# A minibinder on the loops of ResA

The binder covers a patch of the thiol-disulfide oxidoreductase ResA, from Alphaproteobacteria, that is built mostly from loops. The patch offers a tryptophan, several aliphatic side chains, accessible backbone groups and a glutamate on an adjoining helix. All structures and outcomes here are predictions from a model, and none has been checked by experiment.

Target sequence: MFTRQLLILFFCFFSNLSYSNDNNQLLLNDKSKKYQNIFLLTLNDKKEELKVSKKEITIMNFWATWCPPCIKEIPQLLEIKKKYADNINLVFVTMDLNVDAVIPKFLKKYKFKKMKMYKDSQMQLSEQLGVKILPTTIIFDKNINEVSRVEGLIDWLDTKNIKVIEELVNNI

Starting binder, 72 residues: QQPNAVYIYALRIAQKGPEMTRAELRRDVEELKEVAAKLPQSEEIARLVAQLDPDDKENAMKIAARIVAVYQ

Structure prediction before any mutation:
């Protein structure tokens, strides 16, 4: 009787350990990756360089208006920006083609506030950074090294993912 | 279904096709077809993907543009 109860508890413990290996978790890179100059294109075709910062990490989210999992992440990322306002440069890069037509309509429909938005309809940035799926989120440290990348949807507000964000912010 | 690699491959073929070598085009078309087969697609996307010819750049760019348009 006692040995059977111990096996049940041990089995449940092993099952939990197996599930901790989640591919949708925010993980830090083993080695940071440096890019040559990273340029962002505004919706008005103005080119802006992503520059070294004294106090900010950059969270760069690649998305499109037709992408339901991308839209699901937006409010979560905006909450993270609100919580860490002075330490996070949150940028959204749309891969929509008809940006001038679709983005104003999207913002009117969803009413997301304070989305800092750039476009990559010509795929220069996505090719430079190796973006192959939507959504993709890339995190850069203050020196513009890529320290993390997420391909696909995750729960950004999950405690384990928030802890990674806090670690990055605290180590600025 | 999530993530969406079909759009990215189609967008690259449509936008960058003139700059692609024949080998690059064949690889991207074949990868697009492979990704599309692994994930549920609408009937329209499936029909358009089936029309992609990895050896015909004009066809690939035209069909890829139509695939992109389905998402918009």
């Amino acid at each position: 009787m006692f040995t059977r109860q111990l096996l049940i508890l041990f089995f449940c413990f092993f099952s939990n350990l197996s599930y901790s290996n989640d591919n949708n978790q925010l993980l830090l890179n083993d080695k940071s990756k440096k890019y040559q100059n990273i340029f962002l294109l505004t919706l008005n075709d103005k080119k802006e360089e992503l520059k070294v910062s004294k106090k900010e990490i950059t969270i760069m989210n690649f998305w499109a208006t037709w992408c339901p999992p991308c839209i699901k992440e937006i409010p979560q990322l905006l909450e993270i920006k609100k919580k860490y306002a002075d330490n996070i440069n949150l940028v959204f890069v749309t891969m929509d083609l008809n940006v001038d037509a679709v983005i104003p309509k999207f913002l009117k429909k969803y009413k997301f506030k304070k989305m800092k938005m750039y476009k990559d309809s010509q795929m220069q940035l996505s090719e430079q950074l190796g973006v192959k799926i939507l959504p993709t989120t890339i995190i850069f440290d203050k020196n513009i090294n890529e320290v993390s990348r997420v391909e696909g949807l995750i729960d950004w507000l999950d405690t384990k993912n928030i802890k990674v964000i806090e670690e990055l912010v605290n180590n600025i | 279904q999530q993530p969406n690699a079909v759009y990215i491959y189609a967008l690259r073929i449509a936008q960058k096709g003139p700059e692609m070598t024949r080998a690059e085009l064949r690889r991207d078309v074949e990868e697009l077809k492979e990704v599309a087969a692994k994930l549920p697609q609408s009937e329209e996307i499936a029909r358009l993907v089936a029309q992609l010819d990895p050896d015909d750049k004009e066809n690939a760019m035209k069909i890829a543009a139509r695939i992109v348009a389905v998402y918009q």

The binder lays helix 1 across this patch, from Pro3 to Lys16, while helix 4 adds Val68 and Tyr71. Each round edits the parent, meaning the best design so far, and is judged against it.

## The hydrophobic contacts of helices 1 and 4

Round 1 makes Val68→Asp in helix 4, and the modelled interface deteriorates sharply. The valine rests against the target's Leu97, whereas the variant cannot be placed on ResA with confidence. A carboxylate beside a leucine would probably lose water without finding a polar partner in return.

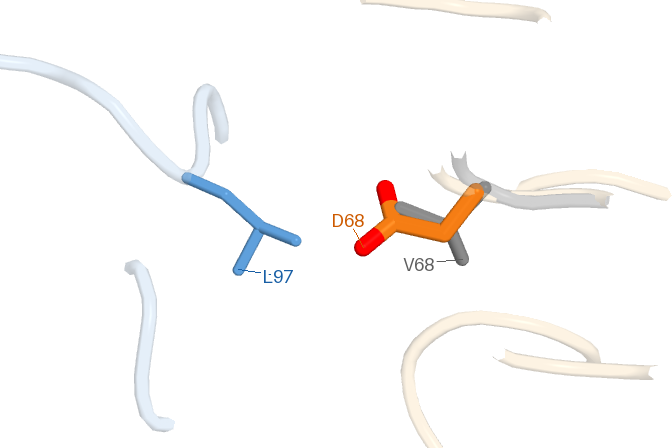
Val68→Asp beside target Leu97, with the variant laid onto the parent's pose, the old side chain gray, the new one orange and the target blue. These views use one predicted model apiece and draw its polar contacts as dashes; only those that persist from model to model count as bonds in the text.

Round 2 tries Ile8→Leu/Leu11→Val in helix 1, for a large predicted loss. In the parent, Ile8 sits among the target's Met95, Lys132, Ile133 and Leu134, and Leu11 meets target Met123. The variant has no reliable pose. Both replacements remain hydrophobic, which points to shape or reach as the problem, though either edit could be responsible.

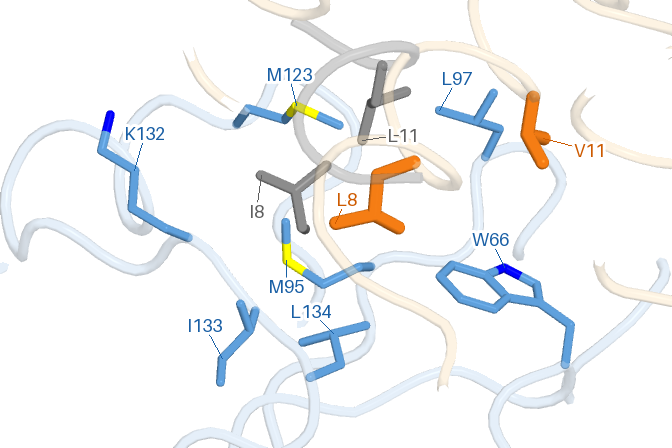
Ile8→Leu/Leu11→Val among target residues including Met95, Met123, Ile133 and Leu134.

With Gln2→Leu/Tyr71→Val in round 3, computed binding goes down. Gln2, in the binder's opening loop, only grazes target Pro69, while Tyr71 lies against target Trp66. No dependable complex emerges for the variant. Losing the aromatic ring is the likelier cause, but the pair does not isolate it.

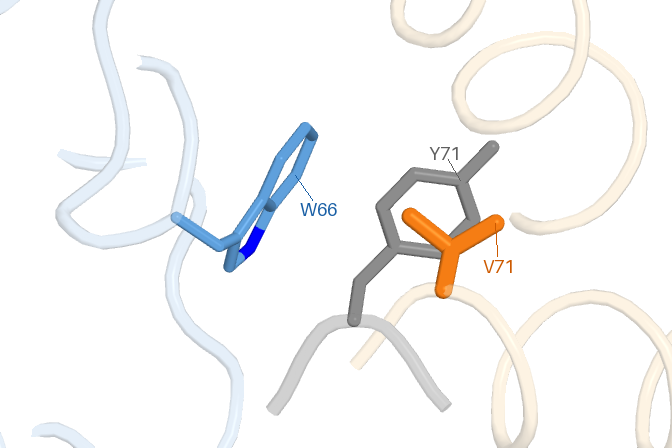
Tyr71→Val next to target Trp66.

## Around the rim of the patch

Round 4, Gln72→Phe at the binder's C-terminus, is predicted to impair binding severely. The glutamine brushes the target's Trp66, Asp96, Leu97, Asn98 and Val102, and with phenylalanine the docking becomes uncertain. A bulky ring may fit this partly polar spot poorly, although such light contacts hardly explain so large an effect.

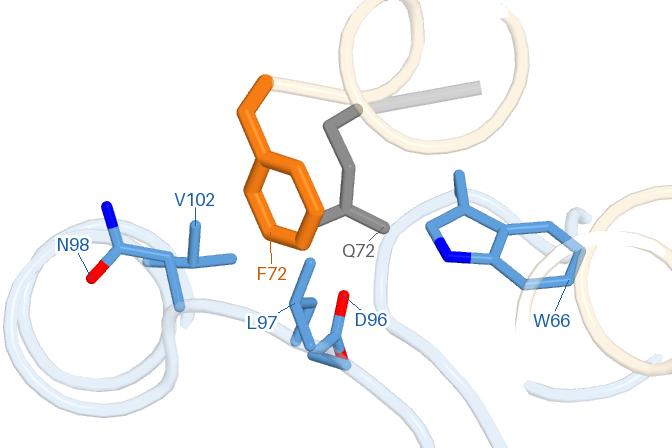
Gln72→Phe with target Trp66, Asp96, Leu97, Asn98 and Val102.

In round 5, Gln2→Ile/Gln15→Asn is inferior by the score. The parent's Gln15 reaches from helix 1 to hydrogen-bond with the backbone of target Ser121, and Gln2 has only its glancing contact with target Pro69. Asparagine is one methylene shorter and might leave its amide unpaired. With two edits and no trustworthy pose, the cause stays open.

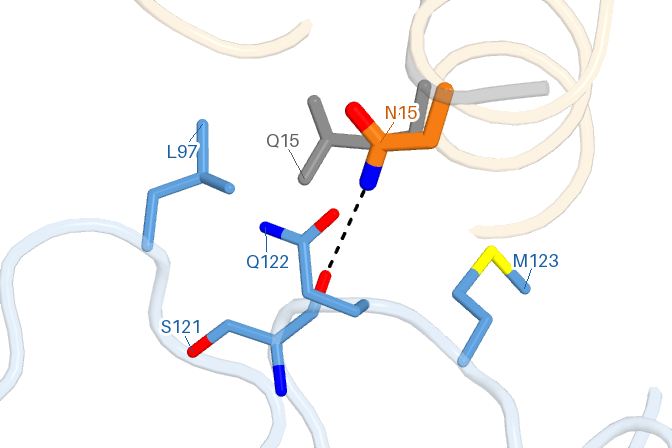
Gln15→Asn near target Leu97, Ser121, Gln122 and Met123.

## Beside Trp66 and Ile133 of the target

Round 6 makes Tyr71→Trp, and computed binding falls steeply. The tyrosine's packing against target Trp66 gives way to a complex with no well-defined arrangement. Aromatic character alone is evidently insufficient, and the larger indole may not fit the space available.

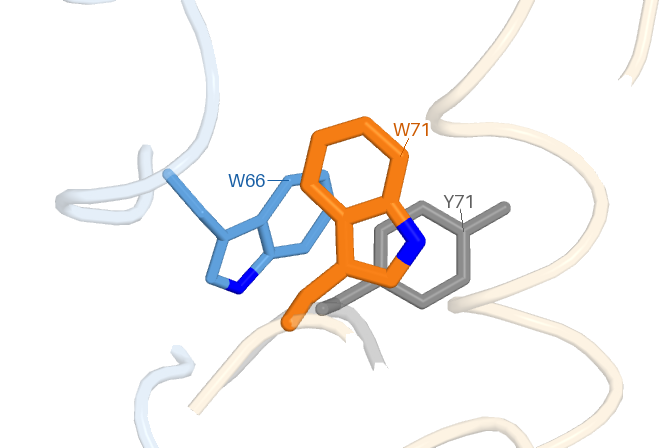
Tyr71→Trp beside target Trp66, with the variant laid onto the parent's pose.

Asn4→Asp/Tyr71→Leu, in round 7, gives a large predicted loss. Asn4, early in helix 1, touches target Trp66 and forms a main-chain hydrogen bond with target Leu134. The variant, which cannot be placed reliably, changes two neighbours of that tryptophan at once. The new charge, the missing ring or both could be to blame.

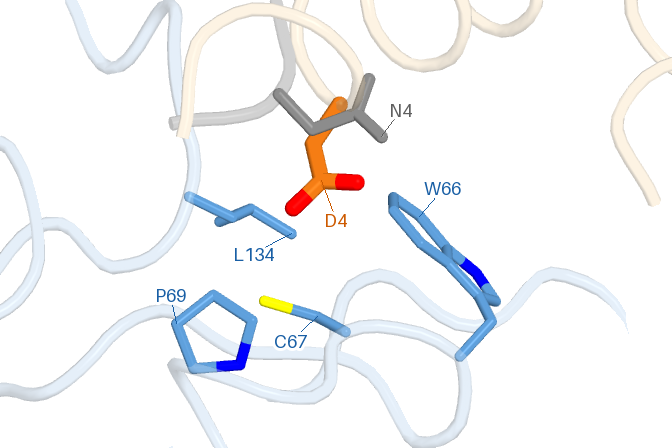
Asn4→Asp with target Trp66, Cys67, Pro69 and Leu134.

Round 8 tries Pro3→Ala at the start of helix 1, and computed binding is essentially unchanged. Proline leans on target Ile133, while alanine keeps no lasting contact. Farther along, the binder's Arg12 comes against target Glu127, and Lys16 loses its salt bridge to that glutamate. The proline contact looks dispensable, but the starting design remains the parent.

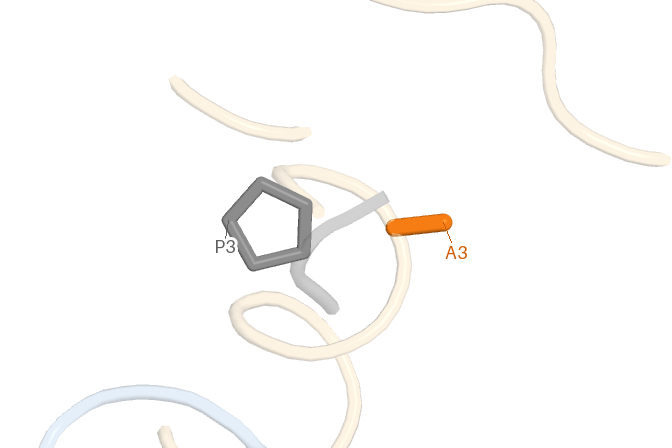
Pro3→Ala, with the old binder laid onto the new pose and no target residue close enough to draw.

## Along Leu97, Met123 and Glu127 of the target

Round 9 combines Arg12→Lys/Val68→Ala, and the modelled interface improves. In helix 1, Lys12 keeps the arginine's contact with target Met123 and adds packing and a salt bridge with target Glu127. Ala68 only skims target Leu97, but the binder's Gln72 now settles against that leucine, and Gln15 against target Gln122. The new charge pair is a plausible source of the gain, as is a small adjustment allowed by alanine. Their shares cannot be separated, and both edits are carried forward.

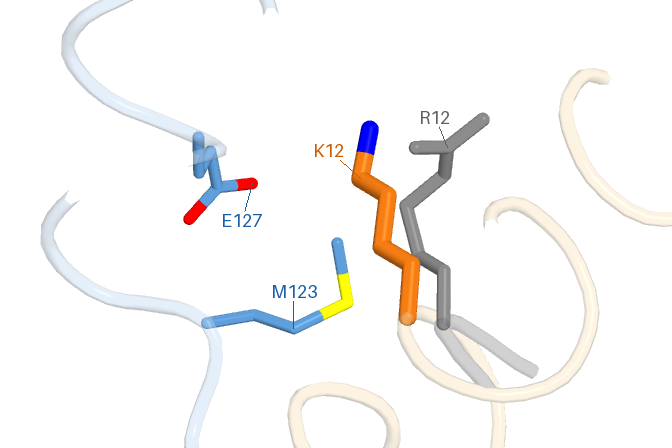
Arg12→Lys with target Met123 and Glu127.

In round 10, Leu11→Arg is predicted to improve binding. In this parent the leucine lies against the target's Leu97 and Met123. Arginine preserves both contacts and adds hydrogen bonds to the target backbone at Met95, Asp120 and Ser121. Its aliphatic stem apparently does the leucine's job, while its guanidinium group reaches carbonyls that a hydrocarbon cannot use.

Elsewhere, the binder's Tyr7 gains packing with target Leu97, and Gln72 hydrogen-bonds to that residue's backbone. Ile8 gives up target Met95 and Ile133, and Gln15 its packing with target Gln122. Arg11 joins the parent.

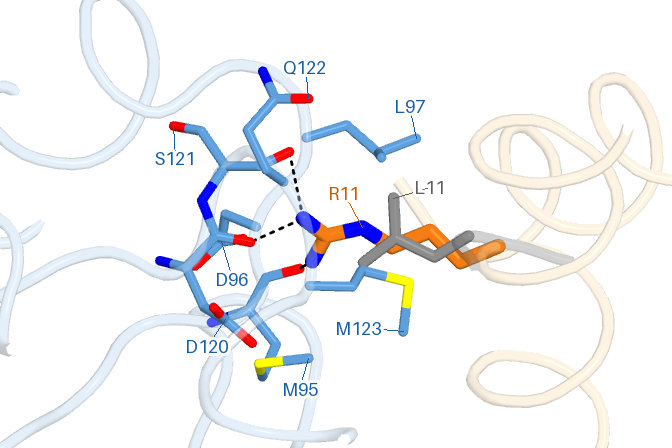
Leu11→Arg among target residues including Met95, Leu97, Asp120, Ser121 and Met123.

Round 11 makes Tyr7→Asn in helix 1, which is far inferior by the score. The tyrosine spans the target's Trp66 and Leu97 and hydrogen-bonds to the backbone of target Met95. With asparagine, no convincing pose remains. A short amide presumably can neither cover that surface nor reach as far as the phenolic hydroxyl.

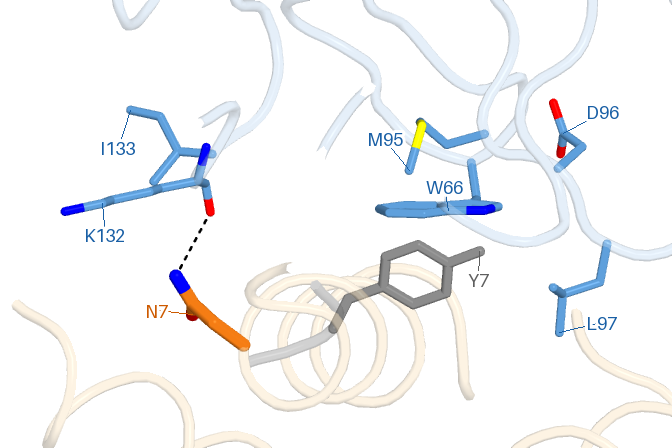
Tyr7→Asn among target residues including Trp66, Met95 and Leu97.

After Lys38→Arg/Ala68→Gly in round 12, the modelled interface deteriorates greatly. Position 38, in helix 2, has no persistent target contact with either side chain, and glycine skims target Leu97 just as alanine does. The binder's Lys12 loses its packing with target Met123, which seems too little to explain the result. Glycine may destabilize helix 4, although its effect is not isolated here.

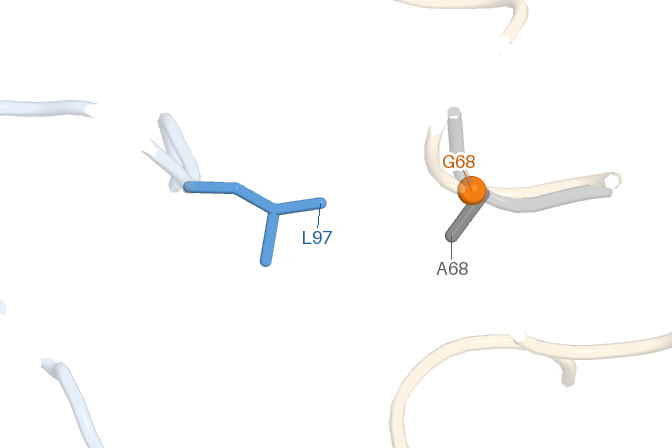
Ala68→Gly beside target Leu97.

## Between Trp66 and Leu134 of the target

Round 13 pairs Asn4→Tyr/Tyr71→Phe, and computed binding goes down. Tyr4 keeps the asparagine's packing with the target's Trp66 and Leu134 and extends to Cys67 and Pro69, but the hydrogen bond to the Leu134 backbone disappears. So does the bond from the binder's Gln72 to target Leu97. Phe71 still meets target Trp66. The extra bulk at position 4 may push the binder out of hydrogen-bonding range.

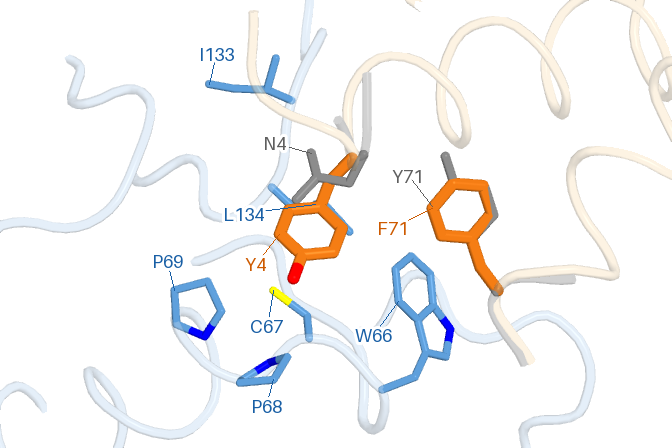
Asn4→Tyr/Tyr71→Phe among target residues including Trp66, Cys67, Pro69 and Leu134.

Round 14, Asn4→Ser, brings a predicted gain. Serine retains the contacts with the target's Trp66 and Leu134, including the hydrogen bond to the Leu134 backbone, and also touches target Ile133. A smaller side chain probably lets this end of helix 1 sit more snugly against the loop. Ser4 is carried forward.

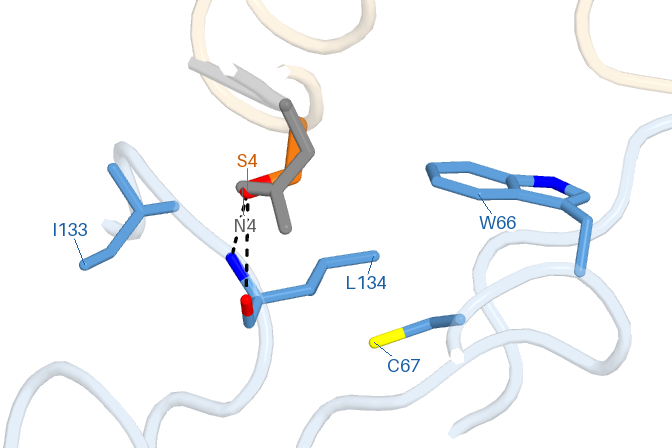
Asn4→Ser with target Trp66, Cys67, Ile133 and Leu134.

## The C-terminal turns of helices 1 and 4

Round 15 tries Gln15→Val/Ala69→Lys and comes out about level by the score. Valine exchanges the hydrogen bond to target Ser121 for packing with the target's Gln122 and Met123, while the binder's Lys16 loses a hydrogen bond to the Gln122 backbone. Position 69, in helix 4, only brushes target Leu97 either way. New packing may offset the lost bonds, and the parent is retained.

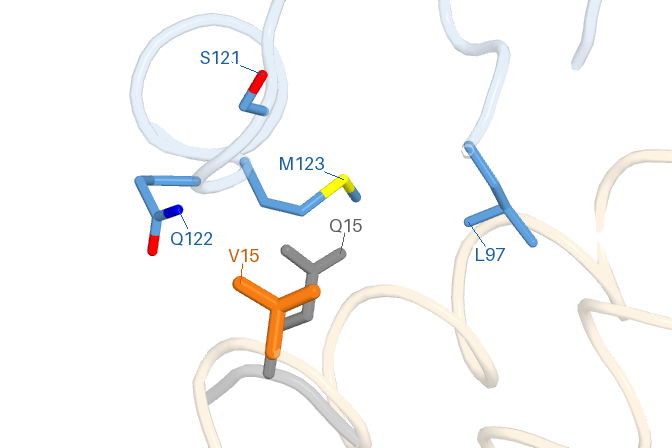
Gln15→Val near target Leu97, Ser121, Gln122 and Met123.

In round 16, Tyr71→Phe alone leaves computed binding about where it was. Either ring lies against target Trp66, so the hydroxyl appears to add little. This also suggests that Tyr4 accounts for the loss in round 13, although the parent there is different. Tyr71 stays.

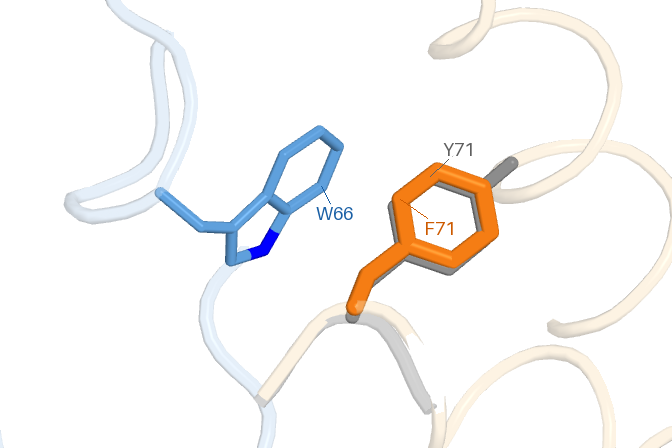
Tyr71→Phe beside target Trp66.

Round 17 makes Ala69→Lys by itself, with no appreciable predicted change. Lysine, like alanine, makes only glancing contact with target Leu97, and its charge can probably remain in solvent. The edit is not kept.

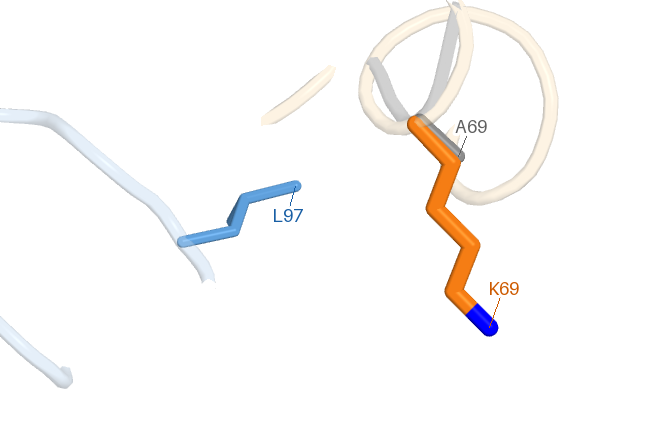
Ala69→Lys near target Leu97.

## What the ResA surface wants

The best design comes from round 14 and carries Asn4→Ser/Leu11→Arg/Arg12→Lys/Val68→Ala. It is far superior to the start by the score, and its interface is predicted with confidence.

Final binder: QQPSAVYIYARKIAQKGPEMTRAELRRDVEELKEVAAKLPQSEEIARLVAQLDPDDKENAMKIAARIAAVYQ

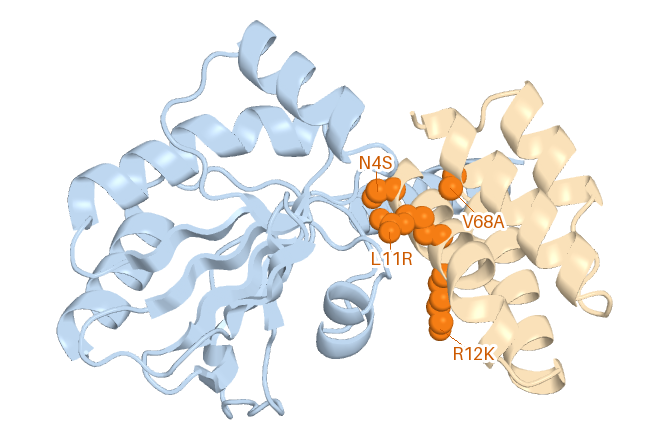
The whole final complex, with the target pale blue, the binder pale orange and side chains that differ from the start as orange spheres.

The predictions favor a helix 1 that covers hydrophobic side chains while hydrogen-bonding to the backbone of the target's loops. That means a small serine at binder position 4 beside target Leu134, a tyrosine at 7 across target Trp66 and Leu97, and an arginine at 11 reaching the target backbone at Met95, Asp120 and Ser121. The binder's Ile8 packs with target Lys132 and Leu134, and its Lys12 pairs with target Glu127, though neither position is edited alone. Position 15 appears to accept either glutamine's hydrogen bond or valine's packing.

On helix 4, the predictions favor tyrosine or phenylalanine at 71 against target Trp66, and a small nonpolar residue at 68. They argue against aspartate at 68, tryptophan at 71, phenylalanine at 72 and asparagine at 7. Paired edits also cast doubt, less firmly, on aspartate or tyrosine at 4, leucine at 8 with valine at 11, asparagine at 15, glycine at 68 and aliphatic residues at 71.